# Reading a nanobody interface, one variant at a time

The target was an ANAPC4_WD40 domain-containing protein from Strongyloidea, possibly a single domain of it: MEKIFAWSPCSGWLCLASQVQAAVQINFFTHKGARLESVVVQRKGTVSTLAWHPSSVIVIVGWSEGLLTAISPEKNEEITVEEELKSNVKFLLFSDDGKCLWAVLEDGNCNLYSFTTNNSMEKIGQANVGDNPTAFCKRLNL

The starting binder was a 114-residue nanobody (VHH): QVQLVESGGGLVQAEGSLRLSCLVSGDISGIKWIGWYRQAPGKQREFVARISRVEIIFYADSVRGRFTISKDNSKKTLYLQMGSLQPEDTAVYYCRLKSRNDYWGQGTQVTVSS

This is the structural model for those sequences.
Amino acid sequence: MEKIFAWSPCSGWLCLASQVQAAVQINFFTHKGARLESVVVQRKGTVSTLAWHPSSVIVIVGWSEGLLTAISPEKNEEITVEEELKSNVKFLLFSDDGKCLWAVLEDGNCNLYSFTTNNSMEKIGQANVGDNPTAFCKRLNL
Amino acid sequence: QVQLVESGGGLVQAEGSLRLSCLVSGDISGIKWIGWYRQAPGKQREFVARISRVEIIFYADSVRGRFTISKDNSKKTLYLQMGSLQPEDTAVYYCRLKSRNDYWGQGTQVTVSS
């Protein structure tokens, strides 16, 4: 079983994605270790990466086949950010203020999204970072 | 407008199974998710399960592992397969569709006898 997890920097909550056969189950845990019983997320496919918003209890999930979603476990809500990326998501990087999200793809392309806490995310740009996406993100002060 | 019609409720013995259906009609082009809620006598309506447009499924913890939500887009039908039923599952089960607007069905009664 493959597992991917991430800790929220603002809340200490844990998002744990576990692969079980052909499905992923996502569970949430509070900073005290209690599982959030009202929210159990499932989807067929795989999860490639997770990233928490720096100051909100919202996690971005990179699913296989180029799907990006935002999950708000406190509100029991989900938003589709992107449906048909051409490549798997390698990294998800929030700006320090949480207003922007970079999705760095395995093919070297990057998408930039604006983010608001009102569950609105829009693609506002893209770039090709070649073979060094980490250096590119440092130049954007992310 | 969207209309939702539930069916498949009834009386079942504990540990039994039922399959609920929700037939969807109308314009669903802006759908965000569709799912099931239930209301037991004397209690508040509670979330059971939902499936989003991109097939992310949410379950209430109380039904996880016992209930399965699914849909058939060609038949415009949402299903809830309920297994290992217990008396506390007794409730009116409602289909709910969320888009720009919020739509509810009329409900179907499920009664689980001990």

Residues are numbered sequentially along each chain, without an antibody numbering scheme. No experiment stands behind this account: structures and binding outcomes alike were computed.

The site lay mostly on target strands, around Val40 to Arg43 and Asn76 to Glu78, with a loop running from Arg35 to Val39. It mixed nonpolar side chains and exposed backbone with several glutamates. The nanobody approached mainly through its CDR2 loop, where Ile57 and Tyr59 paired backbone to backbone with target Gln42 and Val40. Each variant was made from the best design so far, called the parent, and compared with it.

## 1. I57V and F58V

With I57V and F58V in place, the binder was predicted to bind about as well as the parent. In CDR2, Val57 kept the backbone hydrogen bond to target Gln42 but no longer packed against it. Phe58 had rested on target Val39, Val41 and Glu78, whereas the smaller Val58 reached only Val41. A new salt bridge from binder Arg50 to target Glu78 may have offset the lost packing. Neither replacement was kept.

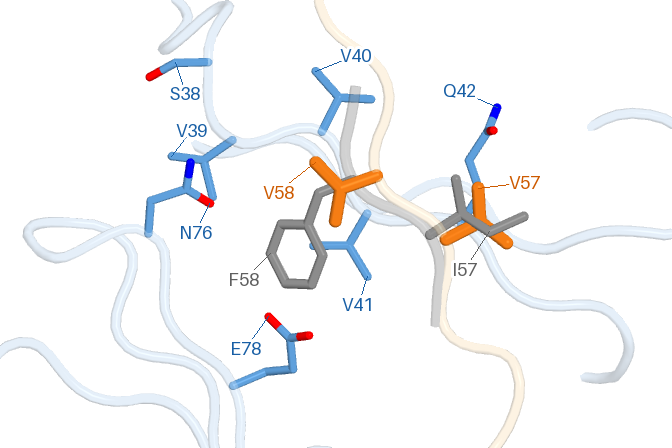
F58V and I57V near target Val39, Val41, Gln42 and Glu78, with old side chains in gray, new ones in orange and target residues in blue. Here and below, any dashes link polar atoms that lie close in one sampled model; the description keeps to bonds found in a majority of the models.

## 2. R53K and F58Q

With R53K and F58Q, predicted binding held steady. Lys53 preserved the salt bridge that arginine had made from CDR2 to target Glu83. Gln58 still touched target Val41 and traded the ring's other contacts for a hydrogen bond to Asn76, while binder residues 59 and 61 lost their backbone bonds to the target. Phenylalanine at 58 thus seemed dispensable in this setting. The parent stayed unchanged.

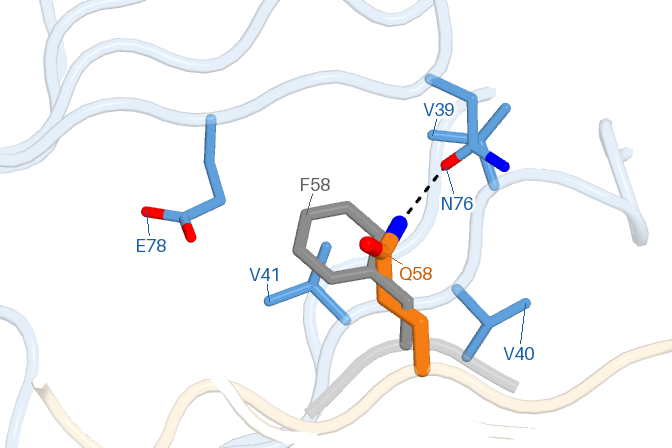
F58Q beside target Val39, Val41, Asn76 and Glu78.

## 3. W33H

Upon W33H, the complex was predicted to form more readily. Trp33, in CDR1, had made no lasting contact with the target, and His33 only grazed target Glu78. A smaller, more polar ring might suit that acidic neighbor, but so faint a contact did not really explain the gain. W33H was carried forward.

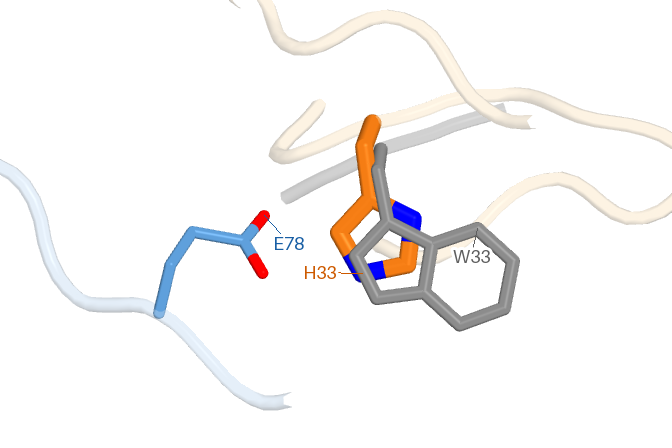
W33H next to target Glu78.

## 4. R53K and Y59F

The variant with R53K and Y59F was predicted to engage the target more strongly than the parent did. Arg53 had bridged to target Glu82 in this parent, while Lys53 found no steady partner. Phe59, lacking tyrosine's hydroxyl, kept the backbone bond to target Val40 and the packing on Gln42, and now also packed on Val40. In the framework, binder Asp61 lost its salt bridge to target Arg35, and binder Arg64 its hydrogen bond to target Gln25.

Closer nonpolar contact with Val40 may have helped, but neither replacement was tested alone. Both entered the parent.

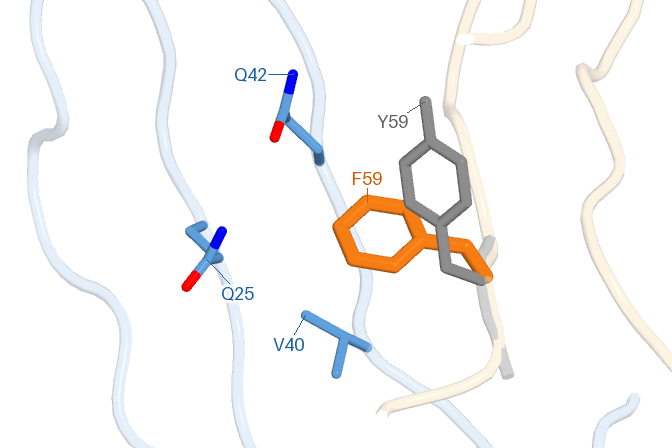
Y59F with target Gln25, Val40 and Gln42.

## 5. R50H and F58Y

With R50H and F58Y in place, the binder was expected to bind better. His50, in CDR2, kept arginine's packing on target Asn76 and its hydrogen bond to that residue's backbone, but gave up a further bond to Asn76 and the salt bridge to Glu78. Tyr58 stayed on target Val39 and Val41, and its other packing shifted from Ile71 and Glu78 to Asn76 and Glu77. It also hydrogen-bonded to the backbone of Glu77 and Glu78 and to the Glu78 side chain. Binder Ser52 gained a bond to Glu78 too.

Tyrosine offers a ring for the valines and a hydroxyl for the polar strand beside them, which plausibly suited this spot, although the credit belonged to the pair. Both replacements were kept.

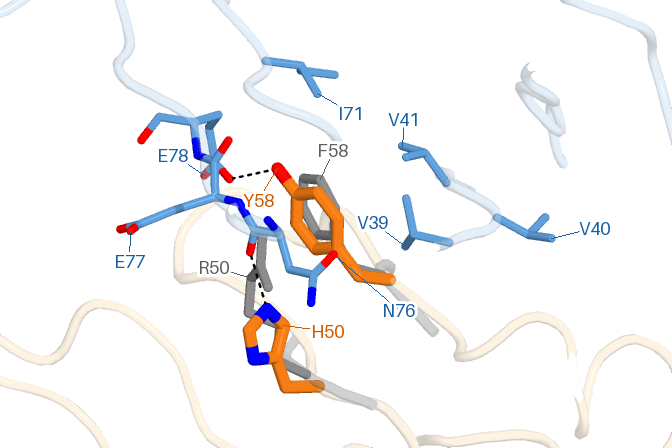
F58Y and R50H among target Val39, Val41, Ile71, Asn76, Glu77 and Glu78.

## 6. S52L

With S52L, predicted binding weakened sharply. Ser52, in CDR2, had hydrogen-bonded to target Glu78. The variant could not be placed reliably on the target, so there were no new contacts to read. Leucine has no hydroxyl and is much bulkier, so it probably removed the bond and crowded the carboxylate. Serine stayed.

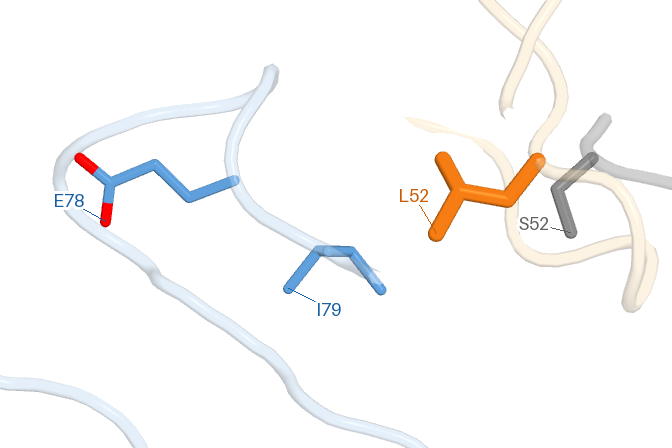
S52L near target Glu78 and Ile79.

## 7. V54T and Y58F

Upon V54T and Y58F, the complex was predicted to form far less readily. Thr54, in CDR2, kept valine's backbone bond to target Arg43 and its packing on Leu67 and Glu78, adding contact with Val81 and a hydrogen bond to Glu78. Phe58 still packed in much the same area but made none of tyrosine's hydrogen bonds to target Glu77 and Glu78. The missing hydroxyl was the likelier cause, though a polar threonine beside target Leu67 could also have been costly. The variant was dropped.

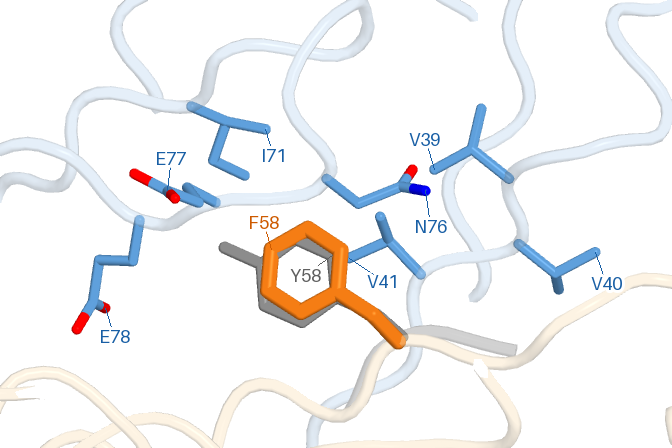
Y58F among target Val39, Val41, Ile71, Asn76, Glu77 and Glu78.

## 8. H50F

The H50F variant was predicted to engage the target much less strongly than the parent did. Both arginine and histidine here had hydrogen-bonded to the backbone of target Asn76. Phenylalanine cannot make that bond, and it hardly met Asn76 at all. Its neighbors loosened as well: binder Phe47 left Asn76, and binder Tyr58 lost its hold on target Glu77. A polar side chain at 50 seemed to steady this whole corner, and His50 was retained.

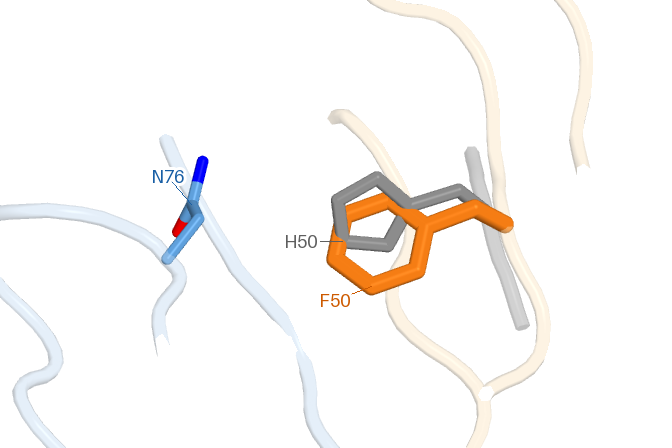
H50F beside target Asn76.

## 9. Y58T and F59V

With Y58T and F59V in place, the binder was expected to bind far worse. Thr58 touched only target Val39, its hydroxyl apparently on too short a stalk to reach Glu77 and Glu78. Val59 preserved the backbone bond to target Val40, but binder His50 lost its bond to target Asn76. Salt bridges from binder Lys53 and Asp61 to target Glu83 and Arg35 appeared without rescuing the variant. The contacts pointed mainly to position 58, and neither replacement was kept.

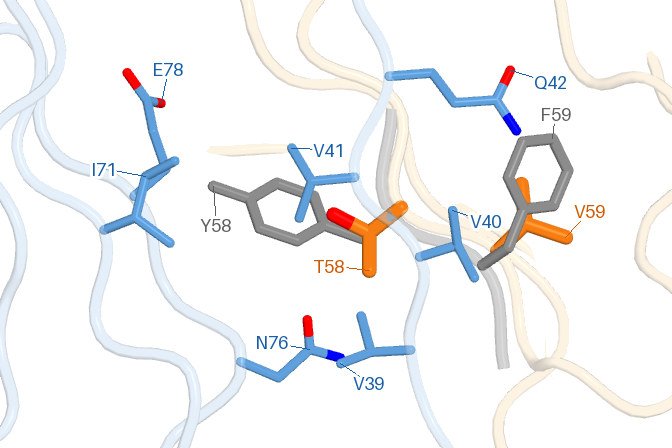
Y58T and F59V with target Val39, Val40, Val41, Asn76 and Glu78.

## 10. Y58H and F59L

With Y58H and F59L, computed binding fell steeply. His58 packed on target Val41 and Asn76 and hydrogen-bonded to Glu78, but lost the contact with Val39 and the bonds to the backbone of Glu77 and Glu78. Leu59 kept the backbone pairing with target Val40, and binder His33 gained a bond to target Glu77. The shorter ring at 58 looked responsible, although this pair could not establish that. The parent was retained.

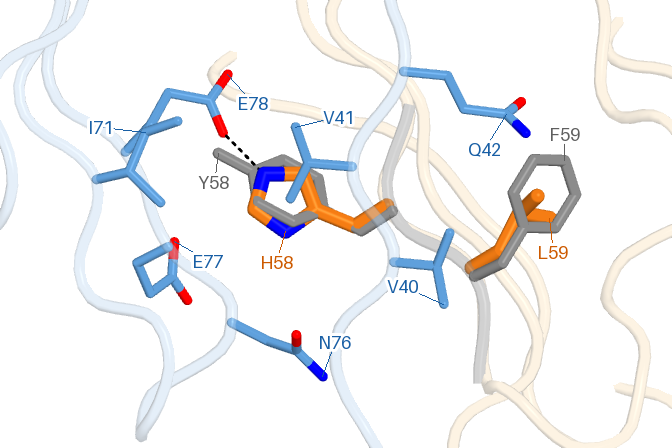
Y58H and F59L near target Val40, Val41, Asn76, Glu77 and Glu78.

## 11. I57Q

Upon I57Q, the complex was predicted to form about as readily as before. Gln57 kept both the backbone bond and the packing with target Gln42, and added a hydrogen bond to it. Elsewhere, binder Asp61 regained its salt bridge to target Arg35, while binder Tyr58 lost its bond to the target Glu77 backbone. Position 57 seemed to work mainly through its main chain, leaving some freedom in the side chain. Ile57 stayed.

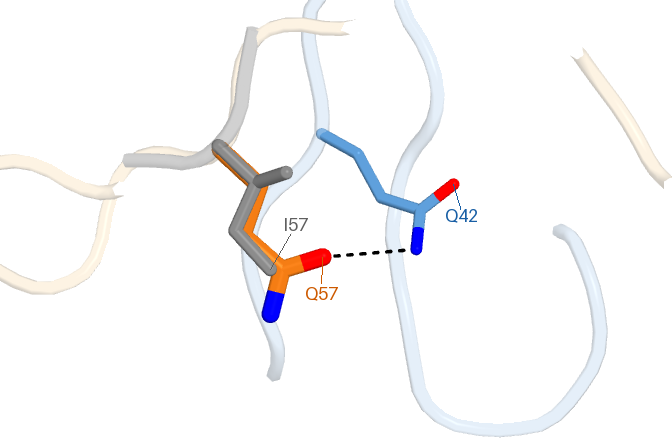
I57Q against target Gln42.

## 12. I56D and F59Y

The variant with I56D and F59Y was predicted to engage the target far more weakly than the parent did, and it yielded no trustworthy bound structure. Ile56, in CDR2, had nestled among target Arg43, Trp63, Thr69 and Glu78. Aspartate would bring a charge into this partly nonpolar hollow, close to the like charge of Glu78. Since Tyr59 had paired with target Val40 in earlier designs, Asp56 was the stronger suspect. Both replacements were discarded.

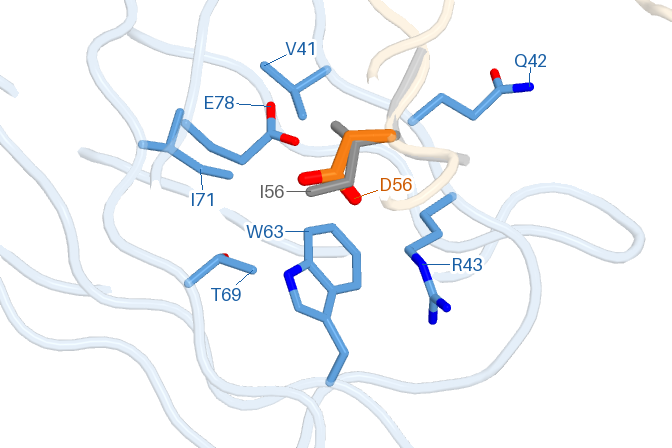
I56D, laid onto the parent's pose, among target Arg43, Trp63, Thr69 and Glu78.

## 13. I57A and Y58I

With I57A and Y58I in place, the binder was expected to bind much worse. Even the small Ala57 kept the backbone bond and packing with target Gln42. Ile58, however, touched only target Val41 and made no hydrogen bonds, and binder Phe47 and His50 both let go of target Asn76. Valine at 58 had been tolerated in the starting design, so the likely cost here was the polar network that had since formed around Tyr58. The variant was set aside.

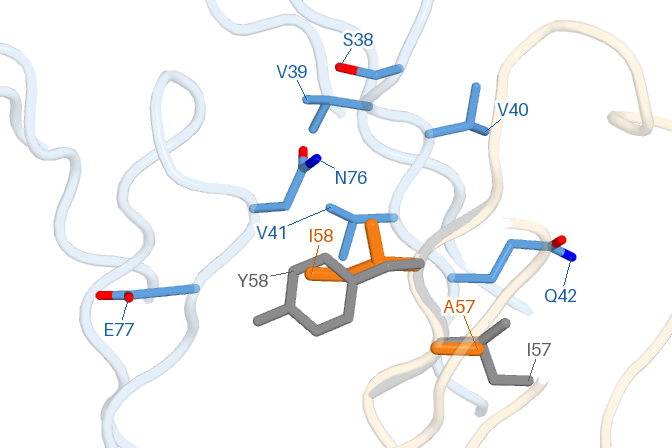
Y58I and I57A with target Val39, Val41, Gln42, Asn76 and Glu77.

## 14. V54A and Y58F

With V54A and Y58F, predicted binding weakened greatly. Ala54 kept the backbone bond to target Arg43, but packed on Thr80 instead of Leu67 and Glu78. Phe58 lay against target Val41, Ile71, Asn76, Glu77 and Glu78 without hydrogen-bonding to them. As in variant 7, packing did not seem to substitute for the hydroxyl, but again position 54 had changed too and could share the blame. The parent was unchanged.

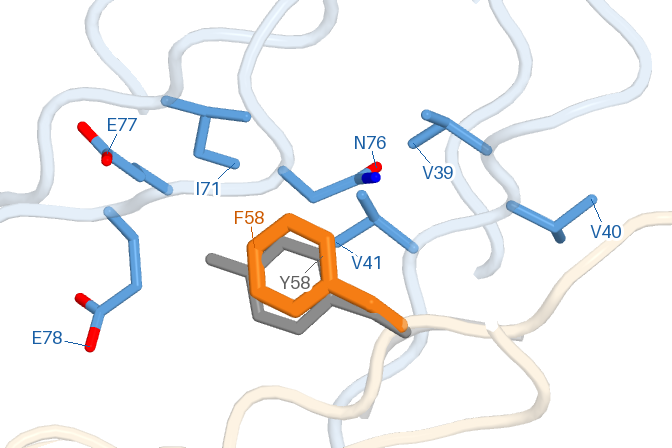
Y58F beside target Val41, Ile71, Asn76, Glu77 and Glu78.

## 15. Y58E

Upon Y58E, the complex was predicted to form much less readily, and no dependable placement emerged. Glutamate removed the ring that had covered target Val39 and Val41 and offered no hydrogen-bond donor. Its negative charge would probably also be repelled by target Glu77 and Glu78. Tyr58 stayed.

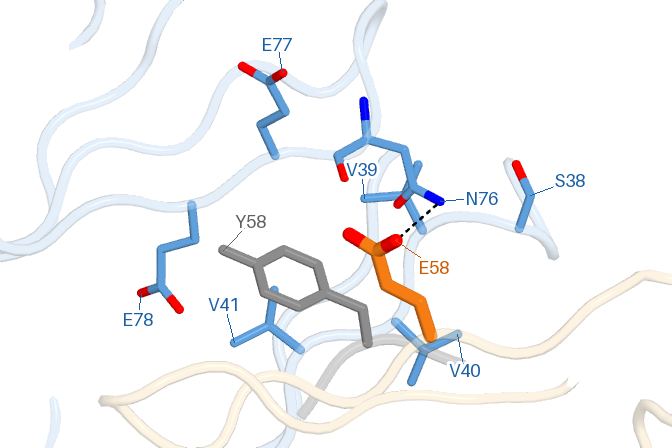
Y58E near target Val39, Val41, Glu77 and Glu78.

## 16. Y58H

The Y58H variant was predicted to engage the target far less strongly than the parent did. His58 packed on target Val39, Val41 and Asn76 and hydrogen-bonded to Asn76 and Glu78. What it lacked was tyrosine's packing on Glu77 and the bonds to the backbone of Glu77 and Glu78, which suggested that reach mattered as well as polarity. This replacement alone sufficed for a large loss, so the result of variant 10 need not have depended on F59L. It was not kept.

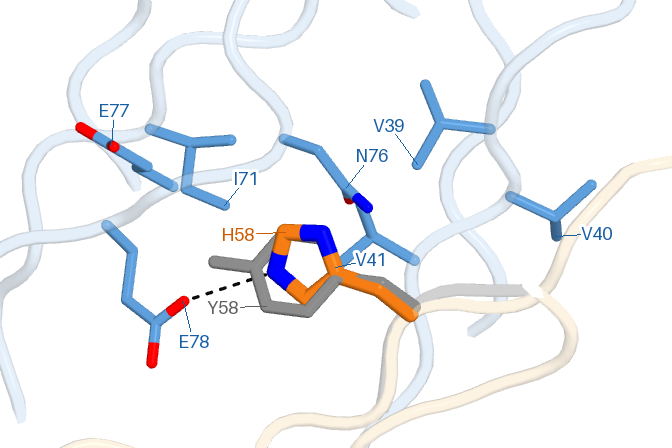
Y58H among target Val39, Val41, Asn76, Glu77 and Glu78.

## The resulting design

The best design overall was variant 5, carrying W33H, R50H, R53K, F58Y and Y59F: QVQLVESGGGLVQAEGSLRLSCLVSGDISGIKHIGWYRQAPGKQREFVAHISKVEIIYFADSVRGRFTISKDNSKKTLYLQMGSLQPEDTAVYYCRLKSRNDYWGQGTQVTVSS

Its interface was modelled with confidence, and it was predicted to bind far better than the starting nanobody.

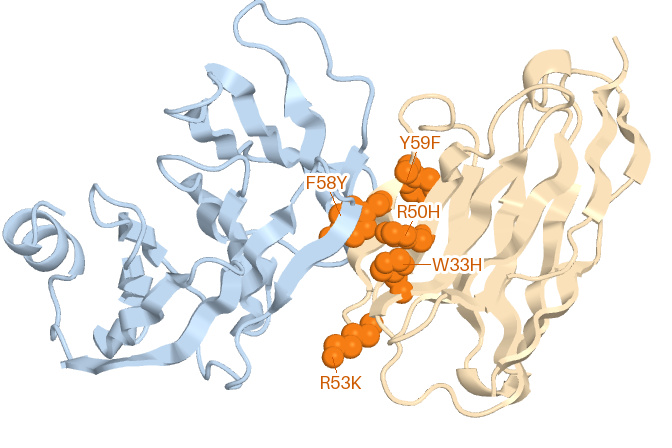
The whole final complex, with the target in pale blue, the binder in pale orange and side chains that differ from the start as orange spheres.

## What the predictions favored

The predictions favored a CDR2 that paired its backbone with target Val40 to Arg43 while offering hydrogen bonds to target Asn76 to Glu78. On the binder, that meant tyrosine at 58 to span both strands, a polar side chain such as histidine at 50, and a small hydroxyl-bearing serine at 52. Nonpolar Val54 and Ile56 covered target Leu67 and the hollow by Trp63, although neither was varied alone. Position 57 accepted different side chains. His33 was preferred to tryptophan for unclear reasons, and Lys53 and Phe59 were favored as a pair.

The changes to avoid were acidic residues near target Glu77 and Glu78, bulky nonpolar residues at binder positions 50 and 52, and any of the tested substitutes for Tyr58 once its network was in place. Salt bridges at the rim came and went without tracking the outcome, so the predictions gave more reason to protect the central hydrogen bonds than to add charge pairs around them.